# Stepwise mutation of a minibinder against a PIN domain nuclease

The target was a PIN domain nuclease from a Pseudomonadota toxin-antitoxin system.

Target sequence: MPGLLLLDTHILLWAAGQPERLGRRALDLIKDTRNTPAFSVVSLWEVAIKLGLGRADFRAPDPRVLRRAWLDRGYREIPILSEHAIAVLRLPHLHGDPFDRMLIAQAEVEGATLVTADAAIARYPGPILHL

Starting binder sequence: MSIREKFFEFAEKYFPPESVVVLRKFAEENPEKFEEYLEEFAEADKIEDPLEQQYAGVKILTEILLDYLRSN

The predicted pose of the binder on its target:
Amino acid sequence: MPGLLLLDTHILLWAAGQPERLGRRALDLIKDTRNTPAFSVVSLWEVAIKLGLGRADFRAPDPRVLRRAWLDRGYREIPILSEHAIAVLRLPHLHGDPFDRMLIAQAEVEGATLVTADAAIARYPGPILHL
Amino acid sequence: MSIREKFFEFAEKYFPPESVVVLRKFAEENPEKFEEYLEEFAEADKIEDPLEQQYAGVKILTEILLDYLRSN
């Protein structure tokens, strides 16, 4: 069965602008035709918020450009649904980042493996691939 | 402003500083191939719609970064 890989926001941004940060393992996973890479609308929302804050240390293209780039690569778009938001209640209280917690909940509900380089996310139960 | 200057201004605006370092290394190490990409960027620079222009530029710069990774 092809594996649905939900990529966290940092992985998605690295794929678009810092592919060396992904490493060979992550690139091979994303390129493997047995896997279906996916992005969540949550990641577009997170980028939009960070760009709107005007932080000098955050650089990314417009979320509309990012979405188009990811879709052109064949990534599946996962919308935010009520059952994703509600599933957050089942997560242990390991950290406070709401974008991360939504991604973890979405991965659980959708039966996806969440791909991350973030040690805080990797502490959660569930199918999480820590790079 | 030259097309080369526009290219790096674009990179600095939309890509992390680490990526800009890689783009400069690619240009230094692969001048003929970089010139080919710069010609593509010059065509992208002519696009009037700002989002289409940005998309075309992001696509070119991302391809250079991937090219560099495959070579190194």

All structures and mutation effects were computed predictions rather than measurements.

## Step 1: E39K

Following E39K, the binder was predicted to bind about as strongly as before. Position 39, in the binder's third helix, made no stable contact with the target as either glutamate or lysine, which probably explained why reversing its charge mattered so little. The starting design remained the template, the best design so far and the basis for the next mutation.

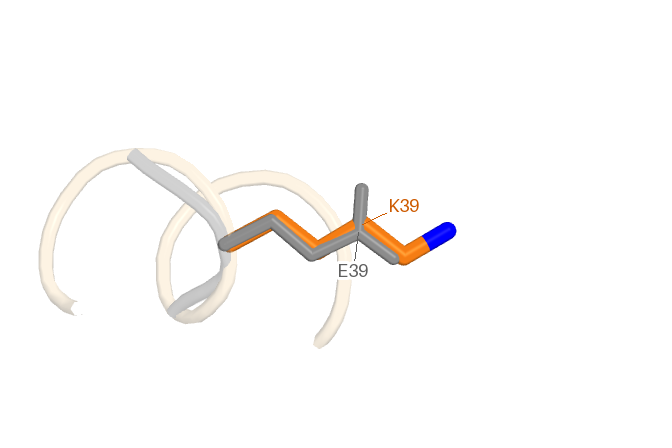
E39K, with the old side chain in gray and the new one in orange; target residues, blue in the close-ups, were too distant to be drawn here. Only one of the repeated predictions is pictured each time, with dashes for its possible hydrogen bonds; the discussion ignores those that don't recur across predictions.

## Step 2: F15T and Y55V

With F15T and Y55V, predicted binding was far looser than the template's. The binder's loop residue Phe15 had rested against target Gly17. Tyr55, in the binder's fourth helix, had lain across target Val65, Arg68 and Ala69 and hydrogen-bonded to Asp72.

The variant could not be placed reliably on the target. Valine has neither the reach nor the hydroxyl of tyrosine, but two aromatic rings were removed at once, so neither mutation could be blamed alone. Both were discarded.

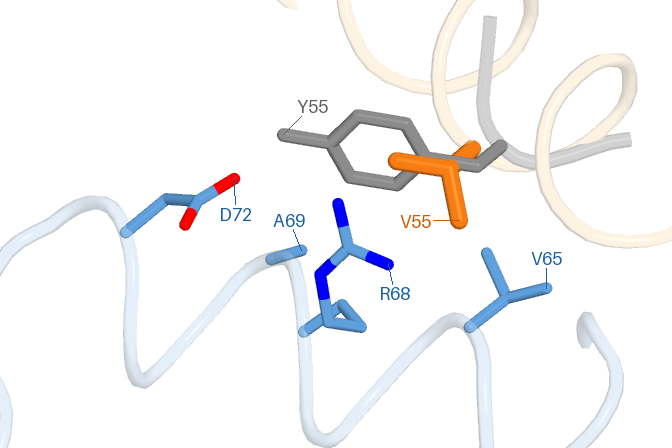
Y55V with target Val65, Arg68, Ala69 and Asp72.

## Step 3: E18Y and S19L

Under E18Y and S19L, the modelled interface became weaker. In the binder's second helix, Glu18 had grazed target Gln18, and Ser19 had hydrogen-bonded to the backbone of target Gly17. Both new side chains lay against target Trp14 and Gly17, and the binder shifted.

Binder Tyr14 gained packing and a backbone hydrogen bond with target Ala60, and binder Tyr68 bonded to target Glu20. However, binder Phe15 and Pro16 lost their packing, and binder Thr62 lost its bond to target Ala16. The added bulk may have displaced a better-fitting arrangement. The template was kept.

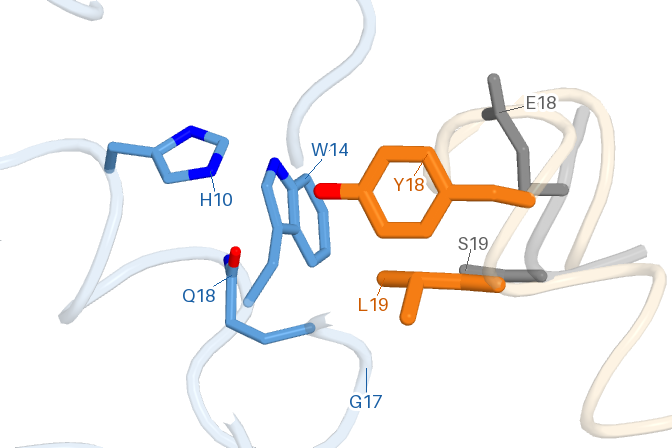
E18Y and S19L with target His10, Trp14, Gly17 and Gln18.

## Step 4: E12L and V58L

The E12L and V58L variant looked like a worse binder than the template in the prediction. Binder position 12 kept its backbone hydrogen bond to target Arg59. Binder Val58 had fitted against target Pro61 and Val65, whereas leucine only brushed these and Ala16, Gly17 and Ala69. Binder Ser19 gained a bond to target Glu20. Leucine may have had a less suitable shape than compact valine, although its effect was not isolated. Neither mutation was retained.

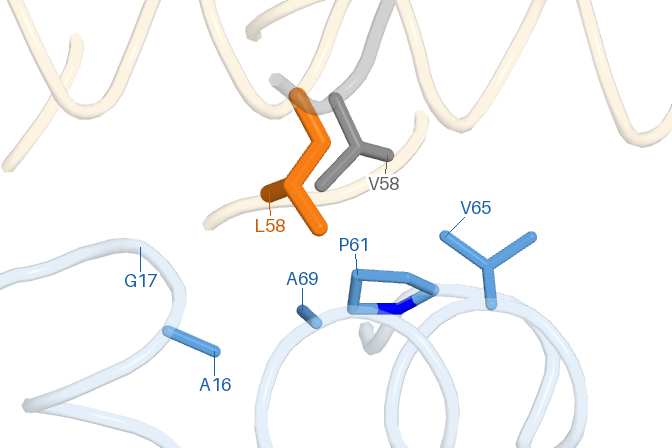
V58L with target Ala16, Gly17, Pro61, Val65 and Ala69.

## Step 5: E52I

The expected effect of E52I on affinity was detrimental. Glu52, in the binder's fourth helix, had formed a salt bridge with target Arg68, while isoleucine made only marginal contact with it. A hydrocarbon side chain cannot pair with arginine's positive charge, so the lost bridge was the likely cause. Glu52 stayed in the template.

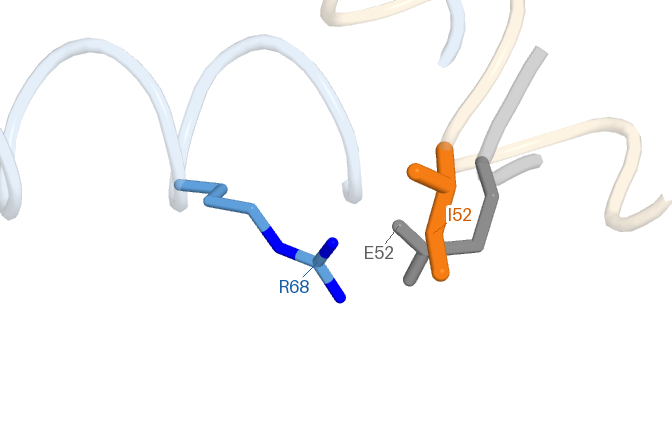
E52I with target Arg68.

## Step 6: Y55D

Following Y55D, the binder was predicted to bind far more weakly, and no dependable bound arrangement emerged. Aspartate lacks the ring that had covered target Val65, Arg68 and Ala69. It would also bring a negative charge toward target Asp72, the tyrosine's hydrogen-bond partner. This single mutation marked binder Tyr55 as a probable anchor, consistent with step 2, and it was rejected.

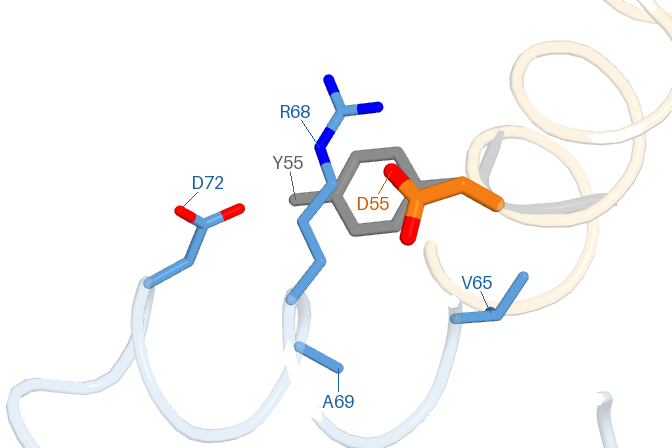
Y55D overlaid on the template's pose, with target Val65, Arg68, Ala69 and Asp72.

## Step 7: F15M

With F15M, predicted binding was on par with the template's. Methionine in the binder's loop lay against target Gly17 as phenylalanine had, and binder Thr62 added packing against target Ala16. Glycine leaves the target backbone exposed, and a flexible nonpolar chain apparently covered it as well as a ring did. The template was unchanged.

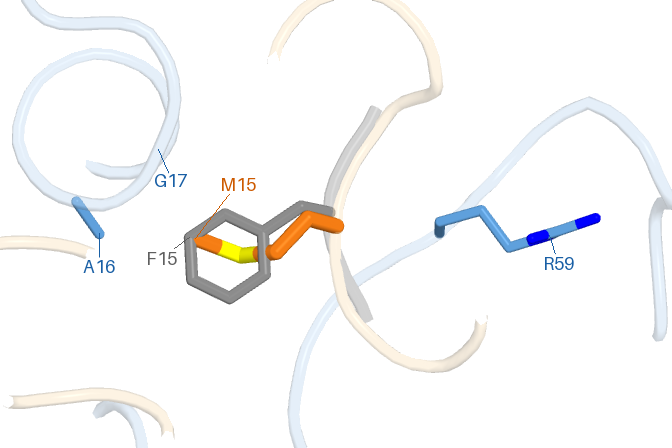
F15M with target Ala16, Gly17 and Arg59.

## Step 8: P17E and T62S

Under P17E and T62S, the modelled interface became stronger. Pro17, at the start of the binder's second helix, had made no lasting target contact, while glutamate lightly touched the oppositely charged target Arg59. In the binder's fourth helix, Ser62 kept threonine's hydrogen bond to the backbone of target Ala16. The backbone of binder Phe15 also gained a bond to target Arg59.

Removing proline may have let the adjacent loop settle, while serine preserved a hydroxyl with less bulk, but their contributions could not be separated. Both mutations entered the template.

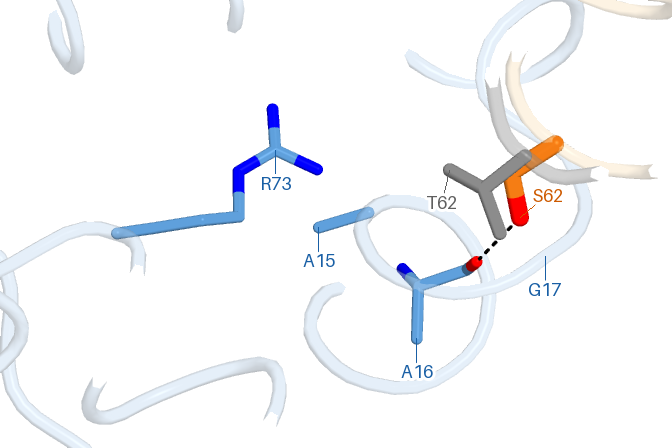
T62S with target Ala15, Ala16, Gly17 and Arg73.

## Step 9: Y55R and S62W

The Y55R and S62W variant looked like a far worse binder than the template, and the prediction gave it no reliable position on the target. Arginine removed the binder's Tyr55 ring and would put a positive charge beside target Arg68. Tryptophan would probably crowd the target backbone at Ala16, where the small serine had bonded. Either change could have disrupted the interface, and both were dropped.

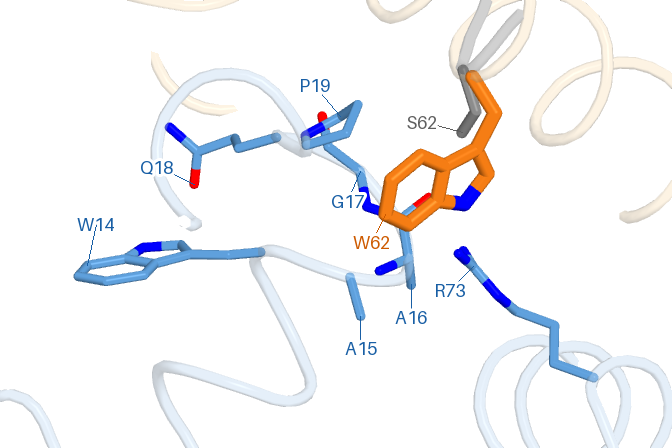
S62W overlaid on the template's pose, with target Trp14, Ala15, Ala16, Gly17, Gln18, Pro19 and Arg73.

## Step 10: Y14H

The computed effect of Y14H on affinity was unfavorable. Tyr14, in the binder's first helix, had packed against target Pro61, whereas histidine only skimmed target Arg59, Ala60 and Pro61. Binder Phe15 lost its backbone bond to target Arg59. Farther away, binder Leu69 gained contact with target Leu27, and binder Arg70 approached the like-charged target Lys31. Aromatic faces pack well against proline, and the smaller, more polar histidine probably did so less effectively. Tyr14 was kept.

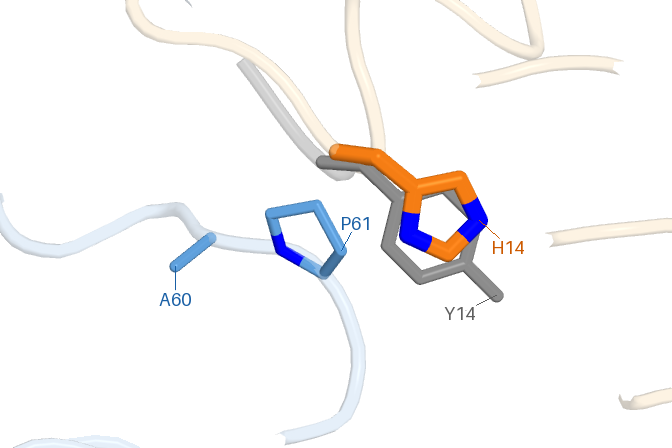
Y14H with target Ala60 and Pro61.

## Step 11: P16S and I47S

Following P16S and I47S, both in binder loops, predicted binding was much weaker. Binder Pro16 had packed against target Gln18, and serine instead hydrogen-bonded to it through both backbone and side chain. Binder Ser19 gained a bond to target Glu20, while binder position 47 had no consistent target contact before or after.

These contacts did not explain so large a loss. Proline's rigidity or isoleucine's packing within the binder may have mattered. The template was retained.

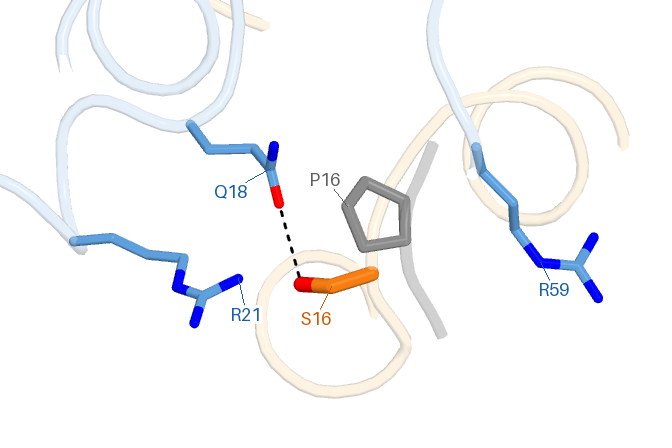
P16S with target Gln18, Arg21 and Arg59.

## Step 12: L69M

With L69M, predicted binding was tighter than the template's. Leu69, near the end of the binder's fourth helix, had contacted target Pro19 and Glu20. Methionine kept both contacts and extended to target Gly23, Arg24 and Leu27. Its longer, unbranched chain probably followed this surface more closely than leucine could. L69M was carried forward.

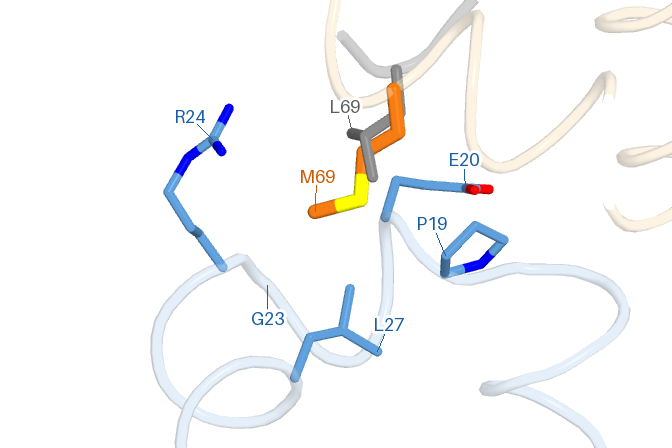
L69M with target Pro19, Glu20, Gly23, Arg24 and Leu27.

## Step 13: E12F

Under E12F, the modelled interface became neither clearly stronger nor weaker. Position 12, in the binder's first helix, kept its backbone hydrogen bond to target Arg59, and the new ring also lay against that residue. The bond had persisted with glutamate, leucine and phenylalanine, suggesting that this position contributed mainly through its backbone. The mutation was not adopted.

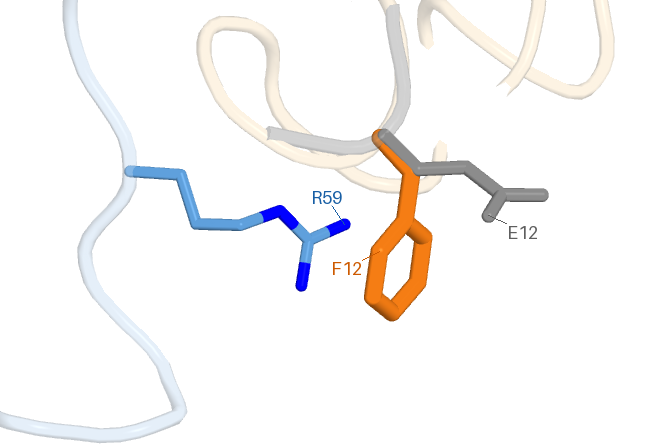
E12F with target Arg59.

## Step 14: L66W

The L66W variant looked like a better binder than the template in the prediction. Leu66, in the binder's fourth helix, had made only glancing contact with target Pro19, Leu27 and Lys31. Tryptophan packed against target Ala15, Pro19, Leu22, Leu27 and Arg73 and hydrogen-bonded to the Ala15 backbone. Binder Ser62 also gained a bond to target Arg73.

The indole appeared to fill a largely nonpolar patch that leucine had left open, with its NH suited to a backbone carbonyl. L66W joined the template.

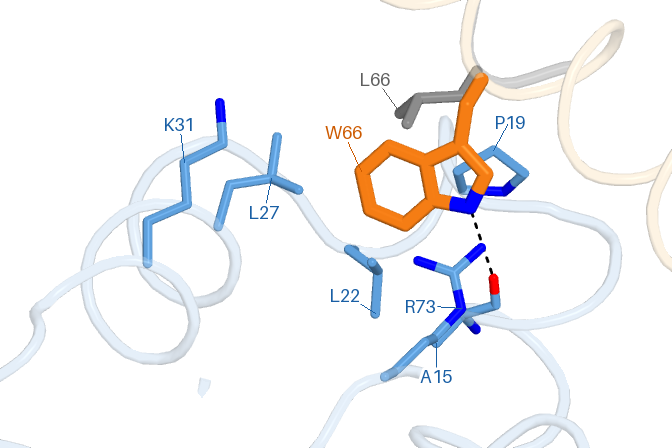
L66W with target Ala15, Pro19, Leu22, Leu27, Lys31 and Arg73.

## Step 15: F15Y

No appreciable effect on affinity was expected from F15Y. Binder Tyr15 still lay against target Gly17 but lost the backbone bond to target Arg59. Binder Tyr14 gained a backbone bond to target Ala60, and binder Gln54 gained packing against target Pro61. Meanwhile, binder Tyr55 lost its packing with target Ala69, and binder Ser62 lost its bond to target Ala16. Gains and losses seemed to cancel, and the template kept Phe15.

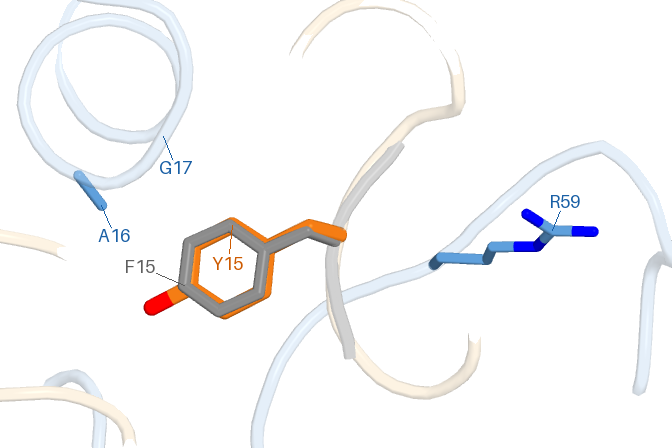
F15Y with target Ala16, Gly17 and Arg59.

## Step 16: W66I

Following W66I, the binder was predicted to bind more weakly. Isoleucine reached only target Pro19, giving up tryptophan's broad packing and its hydrogen bond to target Ala15. The bond from binder Ser62 to target Arg73 also disappeared. Together with step 14, this suggested that the patch needed more than a medium-sized hydrophobic side chain. Trp66 was retained.

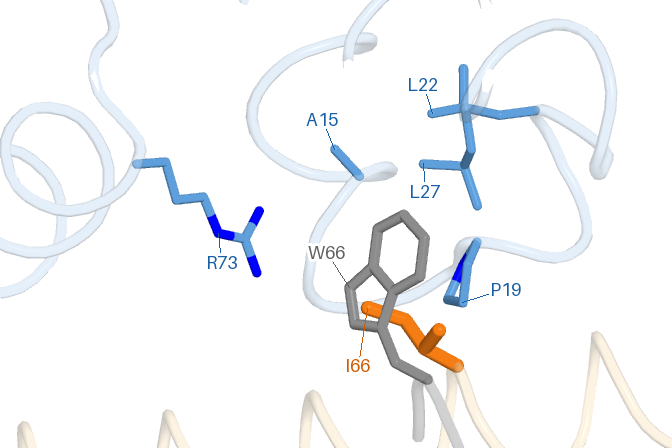
W66I with target Ala15, Pro19, Leu22, Leu27 and Arg73.

## Final design and target preferences

The best design came from step 14 and carried P17E, T62S, L66W and L69M. It was predicted to bind far better than the starting design, with a confidently modelled interface.

Final binder sequence: MSIREKFFEFAEKYFPEESVVVLRKFAEENPEKFEEYLEEFAEADKIEDPLEQQYAGVKILSEILWDYMRSN

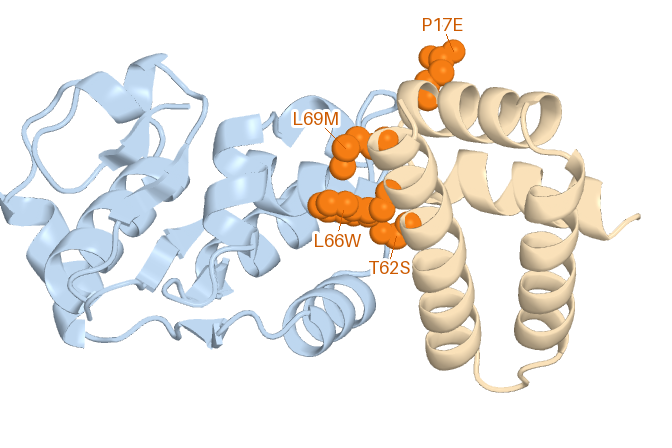
The final complex, with the target in pale blue, the binder in pale orange and the side chains that differ from the start as orange spheres.

The predictions favored an interface carried mainly by the binder's fourth helix. At one end, they favored an acidic residue at 52 for target Arg68, tyrosine at 55 to cover the target helix and bond to its Asp72, and possibly compact valine at 58. Farther along, they favored a small hydroxyl side chain at 62, tryptophan at 66 and flexible methionine at 69, the last two covering the surface around target Pro19 and Leu27.

Beside this helix, the predictions favored tyrosine at binder position 14 against target Pro61 and tolerated phenylalanine, methionine or tyrosine at 15. They argued against replacing binder Tyr55, removing the charge at 52, or shrinking the side chains at 14 and 66. On the less direct evidence of paired mutations, they favored binder Glu17 and disfavored added bulk at 18, 19 and 62 or the joint loss of binder Pro16 and Ile47.